Nanobody design against a predicted metal-binding protein from Acidaminococcaceae

The target was a predicted metal-binding protein from Acidaminococcaceae, possibly a single domain of it.

Target sequence: MKKVAIIRCLDVSMRCVGASCMKSFNNRTVKFERYGDEKLELFAGLTCNGCGKTVENDEGLKKKLDRLAEEPVDVVHFSSCTNKKDKENPELKKRCPWVEKMKDYLEGKGVEVVYGTHH

The site combined helical residues, including Asp11, Val12, Arg15, Pro97, Trp98 and Lys101, with loops carrying Cys9, Cys51 and the lysine-rich stretch from Lys84 to Lys87. The binder was a 118-residue nanobody, numbered sequentially along its chain rather than by an antibody convention.

Starting design: QVQLVESGGGLVQAGGSLRLSCVVSGSISNILYMGWYRQAPGKQRELVAAINPEGYTLYVDSVKGRFTISKDNAKKTVYLQMNSLKPEDTADYFCNLVEADYELYEVWGQGTQVTVSS

This is the structural model for those sequences.
């Protein structure tokens, strides 16, 4: 059985309930197809602490990520809502730079990271 | 509609300094952060520095201690002070902002060329 956590964008979460992420997890679709028939536990759903916050400058974010590593959570998925769309070319998406910092921290603690949920 | 206009690029000798400016115009709401990116010929555009409204900053390791991002809210301007320039800093430099609506959106300037001669 794998313990999974989903990290969403704080600012998008102010207007989005995350239904597509939960639907993909529950139905094993898109980025969750990789687990096949393996038993999964959704250990946590959480957000970042806002743009500009890192484990170096924000105690709360560090505590949240440490809690995932100490459990340990096996895999963290960064929600598709953490990607930025180019306003003139919406099909172009780029990673959030603060997510990349969180990924590096989690991987340094032995937690696997996957980009995406329902995309 | 938000527009970003960069200026301050040019030719400079290694060890020199330049200050890039990015002026923001148009309707501005819900800006999560602004940043500077650069793109050398044949390479992907990469983050250089970013700043949020609270003044938190992020730098790529190759520019830490040499570059400083700052802002002037009254002038709606973000700056990149580039000191101790190296030939590998040669690139087109682009100003960027990220705003939240239903999704995260980013807006780009047109870029300003920086050339550092050896």
């Amino acid at each position: 059985m794998k313990k999974v956590a989903i990290i969403r964008c704080l600012d998008v979460s102010m207007r989005c309930v995350g239904a597509s992420c939960m639907k993909s997890f529950n139905n094993r679709t898109v980025k969750f197809e990789r687990y096949g028939d393996e038993k999964l536990e959704l250990f946590a759903g959480l957000t970042c602490n806002g743009c500009g916050k890192t484990v170096e400058n924000d105690e709360g974010l560090k505590k949240k990520l440490d809690r995932l590593a100490e459990e340990p959570v096996d895999v963290v998925h960064f929600s598709s809502c953490t990607n930025k769309k180019d306003k003139e070319n919406p099909e172009l998406k780029k990673r959030c730079p603060w997510v990349e910092k969180m990924k590096d921290y989690l991987e340094g603690k032995g937690v696997e990271v996957v980009y995406g949920t329902h995309h | 509609q938000v527009q970003l206009v960069e200026s301050g690029g040019g030719l400079v000798q290694a060890g020199g300094s330049l200050r890039l400016s990015c002026v923001v115009s148009g309707s501005i709401s819900n800006i999560l952060y602004m940043g500077w990116y650069r793109q050398a010929p044949g390479k992907q555009r990469e983050l250089v520095a970013a700043i949020n409204p609270e003044g938190y900053t992020l730098y790529v390791d190759s520019v830490k201690g040499r570059f400083t991002i700052s802002k002037d809210n009254a002038k709606k301007t973000v700056y990149l002070q580039m000191n101790s320039l190296k030939p590998e800093d040669t690139a087109d430099y682009f100003c960027n902002l990220v705003e939240a609506d239903y999704e995260l959106y980013e807006v780009w300037g047109q870029g300003t060329q920086v050339t550092v001669s050896s």

Each change was made to the best design so far, called the reference. Every structure was computed, and every binding outcome was inferred from those models without measurement.

Trial 1, L104G in CDR3, gave a poorer predicted binder. The binder's Leu104 had rested against target Cys9, Val12 and Lys84 while its backbone hydrogen-bonded to that of Lys85. With glycine, the complex could not be modelled reliably. Losing the side chain probably both emptied a nonpolar niche and loosened the loop.

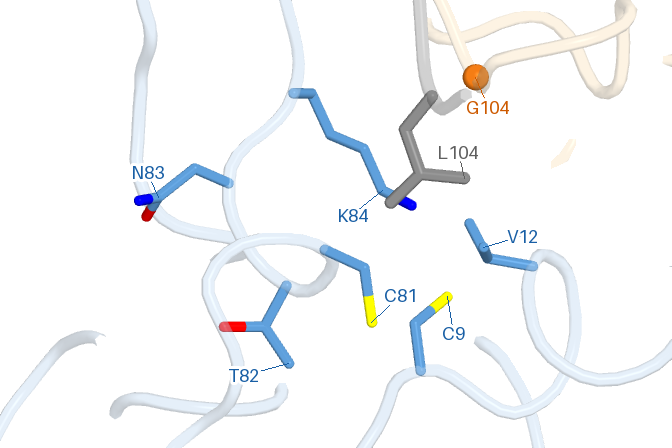
L104G beside target Cys9, Val12 and Lys84, with the old side chain gray, the new one orange and target residues blue. The close-ups each come from a single predicted structure, whose polar contacts are dashed; only those that persist from model to model count as bonds in the text.

In trial 2, L32G in CDR1 made no real difference in silico. Leucine had lain against target Asp11 and Cys51, which glycine only grazed. Nearby, binder Ala100 met Asp11, and binder Asp101 exchanged a backbone hydrogen bond to Arg15 for a salt bridge. Either the leucine contributed little or such adjustments compensated. It stayed in the reference.

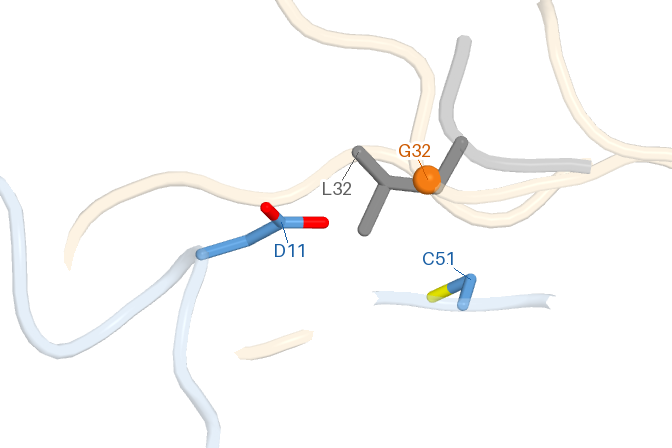
L32G with target Asp11 and Cys51.

Trial 3 introduced Y33R, also in CDR1, and underperformed in silico. The binder's tyrosine had covered target Cys51, Pro97 and Trp98 and hydrogen-bonded to Lys84. Arginine yielded no dependable binding arrangement, plausibly because it put a flexible cation on a nonpolar patch beside a lysine.

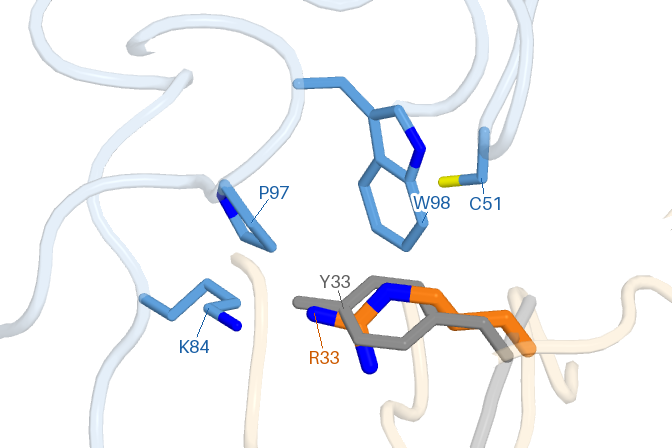
Y33R with target Cys51, Lys84, Pro97 and Trp98.

Y33K, in trial 4, was a poorer predicted binder too. Again the nanobody's placement was uncertain. Lysine shares arginine's charge and offers no aromatic face to target Pro97 and Trp98, so the same explanation may apply.

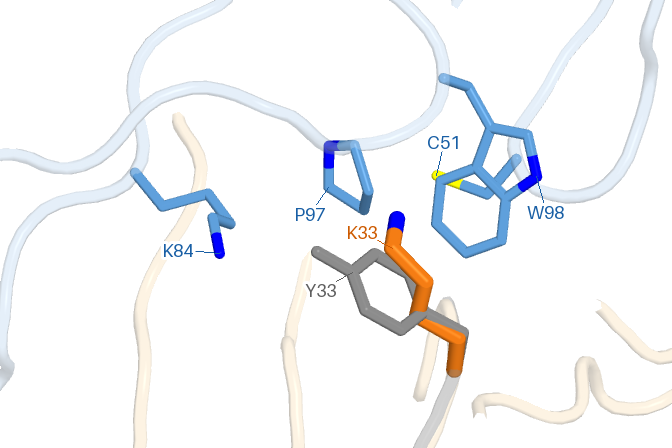
Y33K laid onto the earlier design's pose, with target Cys51, Lys84, Pro97 and Trp98.

With L104W in trial 5, the design underperformed in silico. No trustworthy complex emerged, so the tryptophan's contacts could not be read. Its rigid double ring may have been too large for the space leucine occupied between target Cys9, Val12 and Lys84.

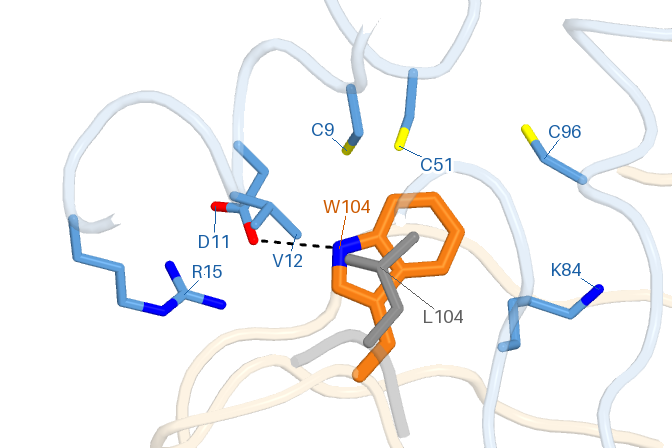
L104W with target Cys9, Val12, Arg15 and Lys84.

Trial 6, L104Y, also produced a poorer predicted binder without a well-defined pose. Taken with glycine and tryptophan, tyrosine suggested that the niche by target Cys9 needed filling but could not readily hold an aromatic ring.

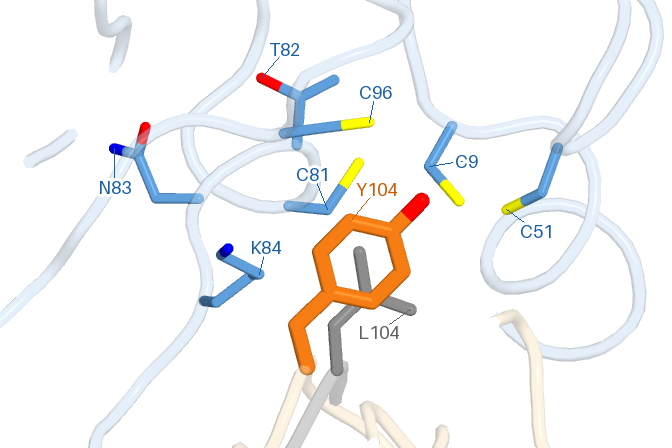
L104Y with target Cys9, Cys51, Asn83 and Lys84.

E106N, a CDR3 change, underperformed in silico in trial 7. The binder's glutamate had formed a salt bridge with target Lys84 and backbone hydrogen bonds with Lys85 and Lys87. The shorter, neutral asparagine left the pose unresolved. The salt bridge apparently mattered more than any repulsion from nearby target Asp86.

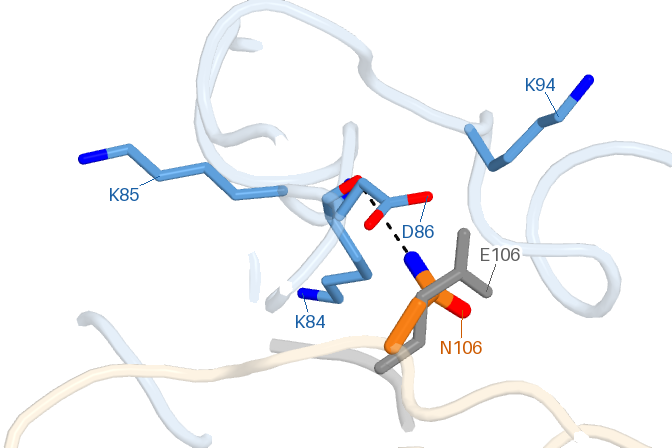
E106N with target Lys84, Lys85, Asp86 and Lys94.

Trial 8 made E103D in CDR3 and came out level with the reference in silico. Aspartate preserved both the packing and the salt bridge with target Lys85, despite small contact shifts elsewhere. A lysine's flexibility may let it reach an acid of either length. Glu103 was retained.

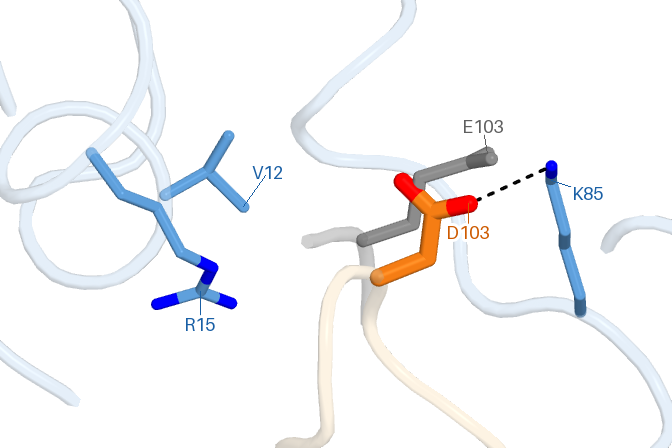
E103D with target Val12, Arg15 and Lys85.

In trial 9, L58W in CDR2 gave a better predicted binder. Leucine had touched target Pro97, Trp98 and Lys101, whereas tryptophan lay against just the latter two. In the binder's framework, Tyr37 lost its hydrogen bond to Lys84, Trp108 left Lys94, and Lys64 was no longer near the like charge of Lys101. A broad indole suits both an aromatic neighbor and a lysine's long side chain, so a closer fit may have outweighed the lost contacts. This design became the reference.

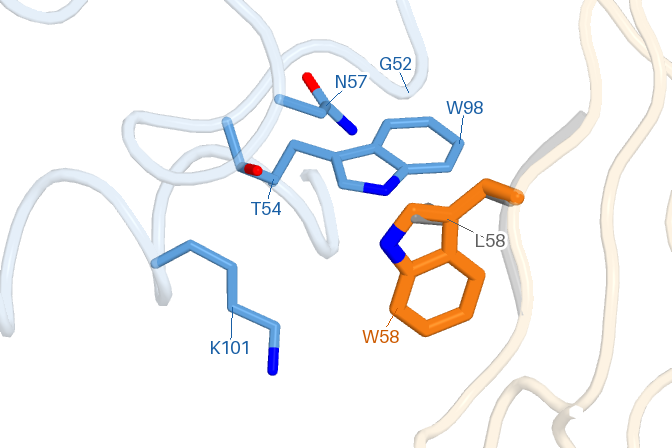
L58W with target Asn57, Trp98 and Lys101, the old binder laid onto the new pose.

Y105E, the CDR3 change in trial 10, left predicted binding essentially unchanged. The binder's tyrosine had leaned on target Lys85 and Lys87. Glutamate gave up Lys85 but stayed against Lys87 and formed a salt bridge with it, seemingly an even trade. It was not adopted.

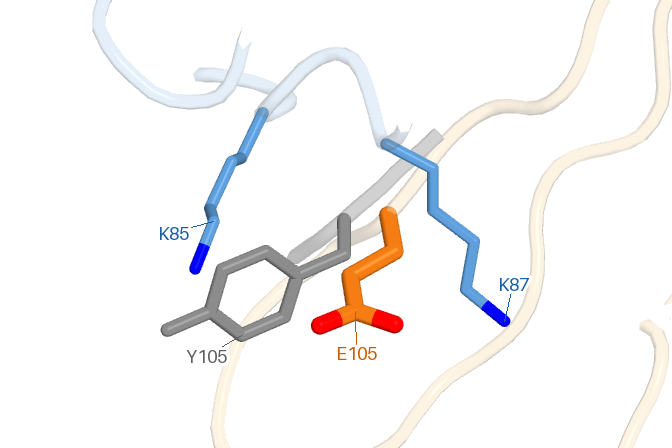
Y105E with target Lys85 and Lys87.

Trial 11 tested Y33H, which underperformed in silico. In this reference the binder's Tyr33 touched target Cys51 and Trp98, and histidine reached only Cys51. The smaller, more polar ring probably covered the patch less well.

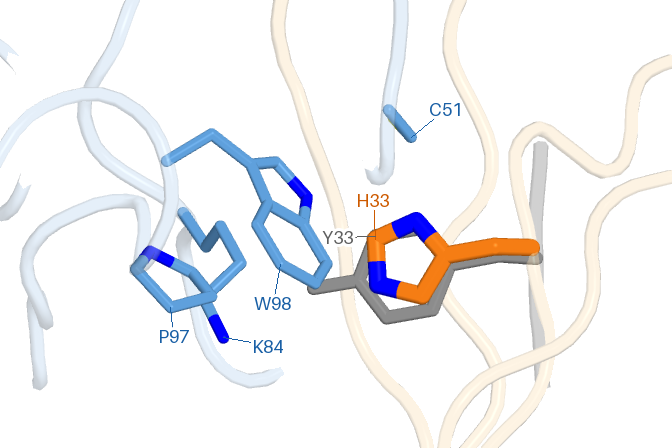
Y33H with target Cys51, Lys84, Pro97 and Trp98.

Y33F outperformed the reference in silico in trial 12. Phenylalanine kept target Cys51 and Trp98 and regained Pro97. Tyrosine's hydrogen bond to Lys84 had already disappeared from the reference, so removing the hydroxyl likely cost little and let the ring settle. A preference for a nonpolar ring fitted the arginine, lysine and histidine results as well. Phe33 was carried forward with Trp58.

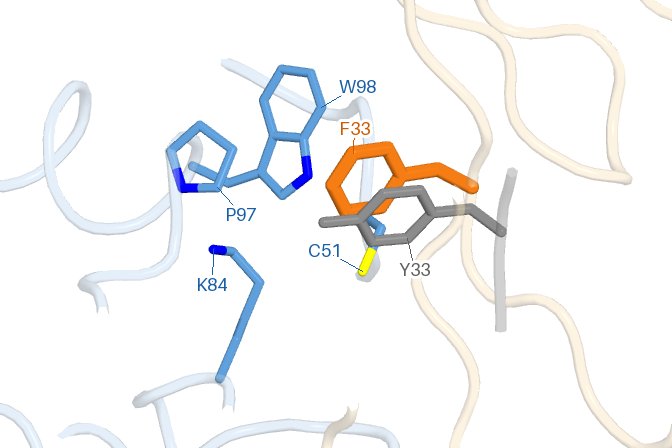
Y33F with target Cys51, Lys84, Pro97 and Trp98.

Trial 13, Y105W, was neither a better nor a poorer predicted binder. Tryptophan kept target Lys85 and Lys87 and extended to Asp86 and Pro90. Elsewhere, binder Tyr56, Tyr102 and Leu104 picked up Asn57, Arg15 and Asn83, respectively. The contacts did not explain why this wider footprint brought no gain, and Tyr105 stayed.

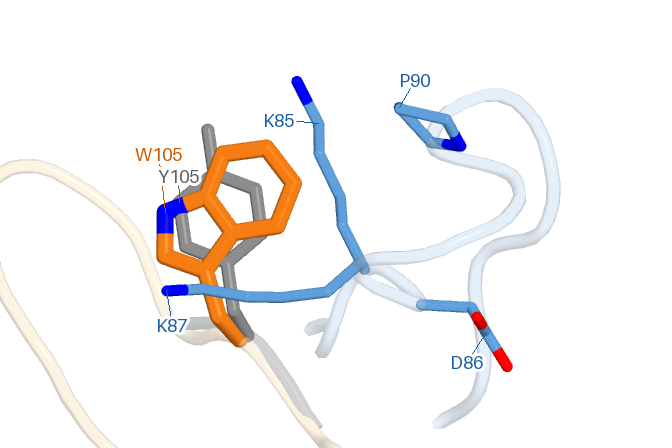
Y105W with target Lys85, Asp86, Lys87 and Pro90.

L104S made a poorer predicted binder in trial 14. Serine still touched target Lys84 and kept the backbone hydrogen bond with Lys85, but lost Cys9 and Val12. Binder Glu106 also lost its salt bridge to Lys84, and framework Arg45 approached the like-charged target Lys94. Backbone pairing seemed insufficient without a fitting nonpolar side chain.

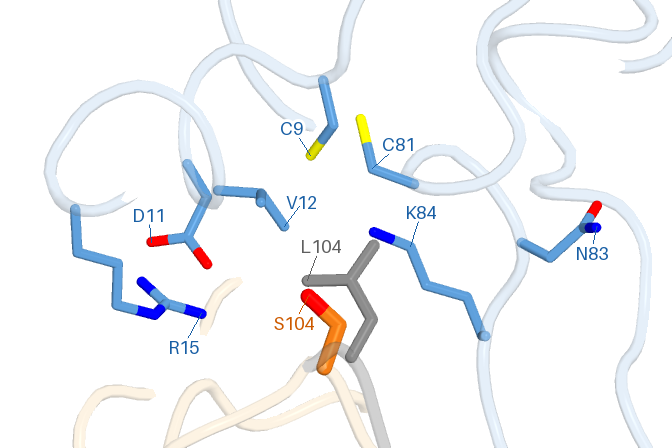
L104S with target Cys9, Val12, Arg15 and Lys84.

In trial 15, A100L in CDR3 outperformed the reference in silico. Alanine had only brushed target Asp11 and Arg15, while leucine sat against Asp11 and Val12. Binder Asp101 lost its backbone hydrogen bond to Arg15, and Tyr56 and Leu104 gained Asn57 and Asn83. Those gains had also accompanied Y105W without benefit, making the new packing on Val12 the likelier cause. Leu100 joined the reference.

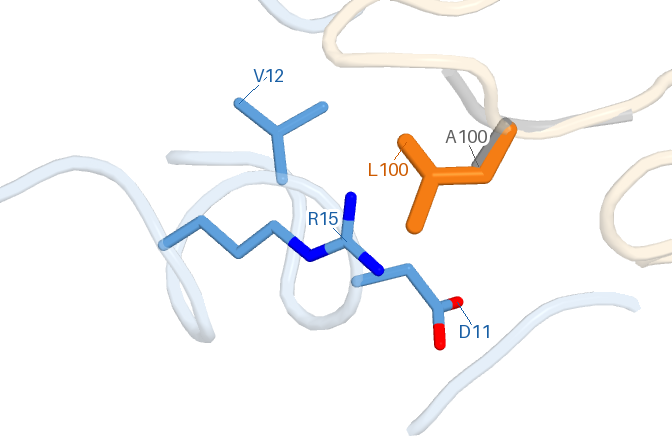
A100L with target Asp11, Val12 and Arg15.

Trial 16, the reversion W58L, gave a far poorer predicted binder. Leucine touched target Pro97 as well as Trp98 and Lys101. The rest of CDR2 rearranged its contacts: binder Asn52 and Tyr56 met Gly52, and Tyr56 hydrogen-bonded to Lys53, but binder Glu54 lost the salt bridge it had by then formed with Lys53. As in trial 9, the indole's fit appeared to matter more than the number of neighbors touched. Trp58 remained.

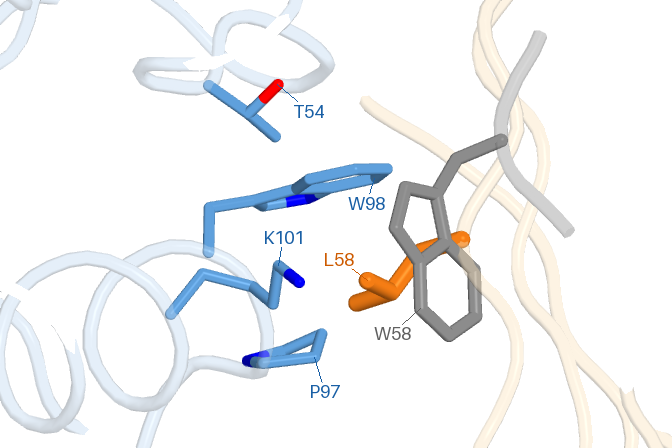
W58L with target Thr54, Pro97, Trp98 and Lys101.

Y105D underperformed in silico in trial 17. Aspartate made a salt bridge with target Lys85 but lost tyrosine's packing on Lys85 and Lys87. Binder Glu103 and Leu104 also stopped resting on Lys85 and Asn83, respectively. Since glutamate had been tolerated in an earlier reference, aspartate's short reach was a likelier problem than its charge.

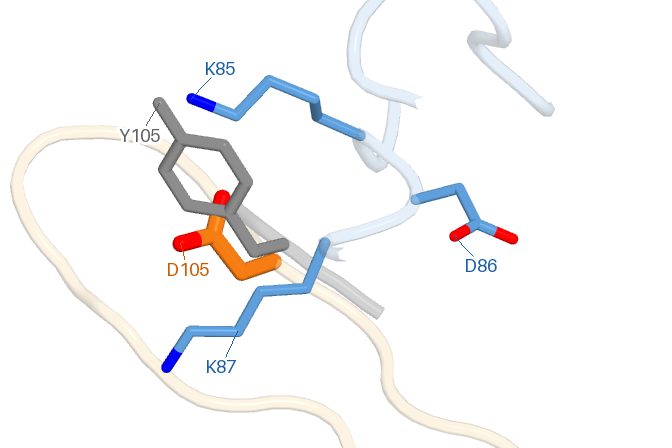
Y105D with target Lys85, Asp86 and Lys87.

Trial 18 repeated Y105W, now with Leu100 present, and matched the reference in silico. Tryptophan again added target Asp86 and Pro90 to Lys85 and Lys87. Extra bulk here seemed to be accommodated without helping, and tyrosine was kept.

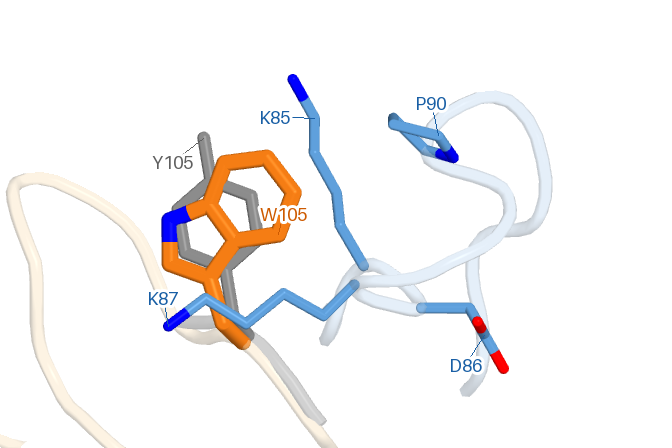
Y105W with target Lys85, Asp86, Lys87 and Pro90.

The best design overall came from trial 15 and carried Y33F/L58W/A100L. It was a far better predicted binder than the start, with a confidently modelled interface.

Final design: QVQLVESGGGLVQAGGSLRLSCVVSGSISNILFMGWYRQAPGKQRELVAAINPEGYTWYVDSVKGRFTISKDNAKKTVYLQMNSLKPEDTADYFCNLVELDYELYEVWGQGTQVTVSS

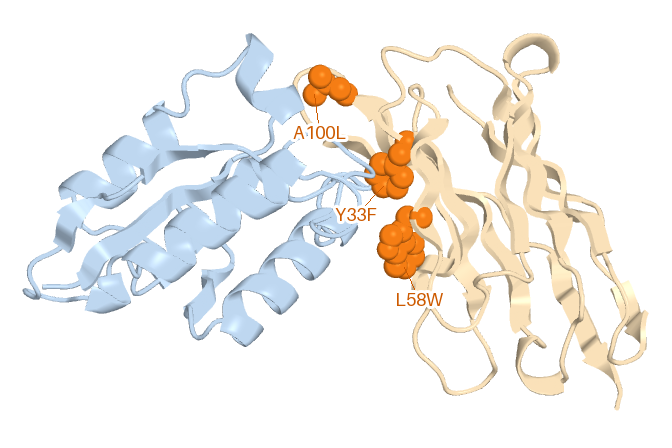
The whole final complex, with the target pale blue, the binder pale orange and side chains that differ from the start as orange spheres.

For this target, the predictions favored well-fitted hydrophobic side chains on two patches. Around target Cys51, Pro97, Trp98 and Lys101, they preferred aromatic rings: phenylalanine at binder position 33 and tryptophan at 58. Around target Cys9, Asp11 and Val12, they preferred leucines at binder positions 100 and 104. Along the target's Lys84 to Lys87 loop, they favored a backbone-paired CDR3 with Glu106 facing Lys84, and accepted either acid at 103 facing Lys85. Position 105 tolerated tyrosine, tryptophan or glutamate, all long enough to lie against Lys87, and Leu32 could be trimmed without evident cost. The models argued against basic residues or histidine at 33, leucine at 58, tiny or aromatic residues at 104, aspartate at 105 and asparagine at 106.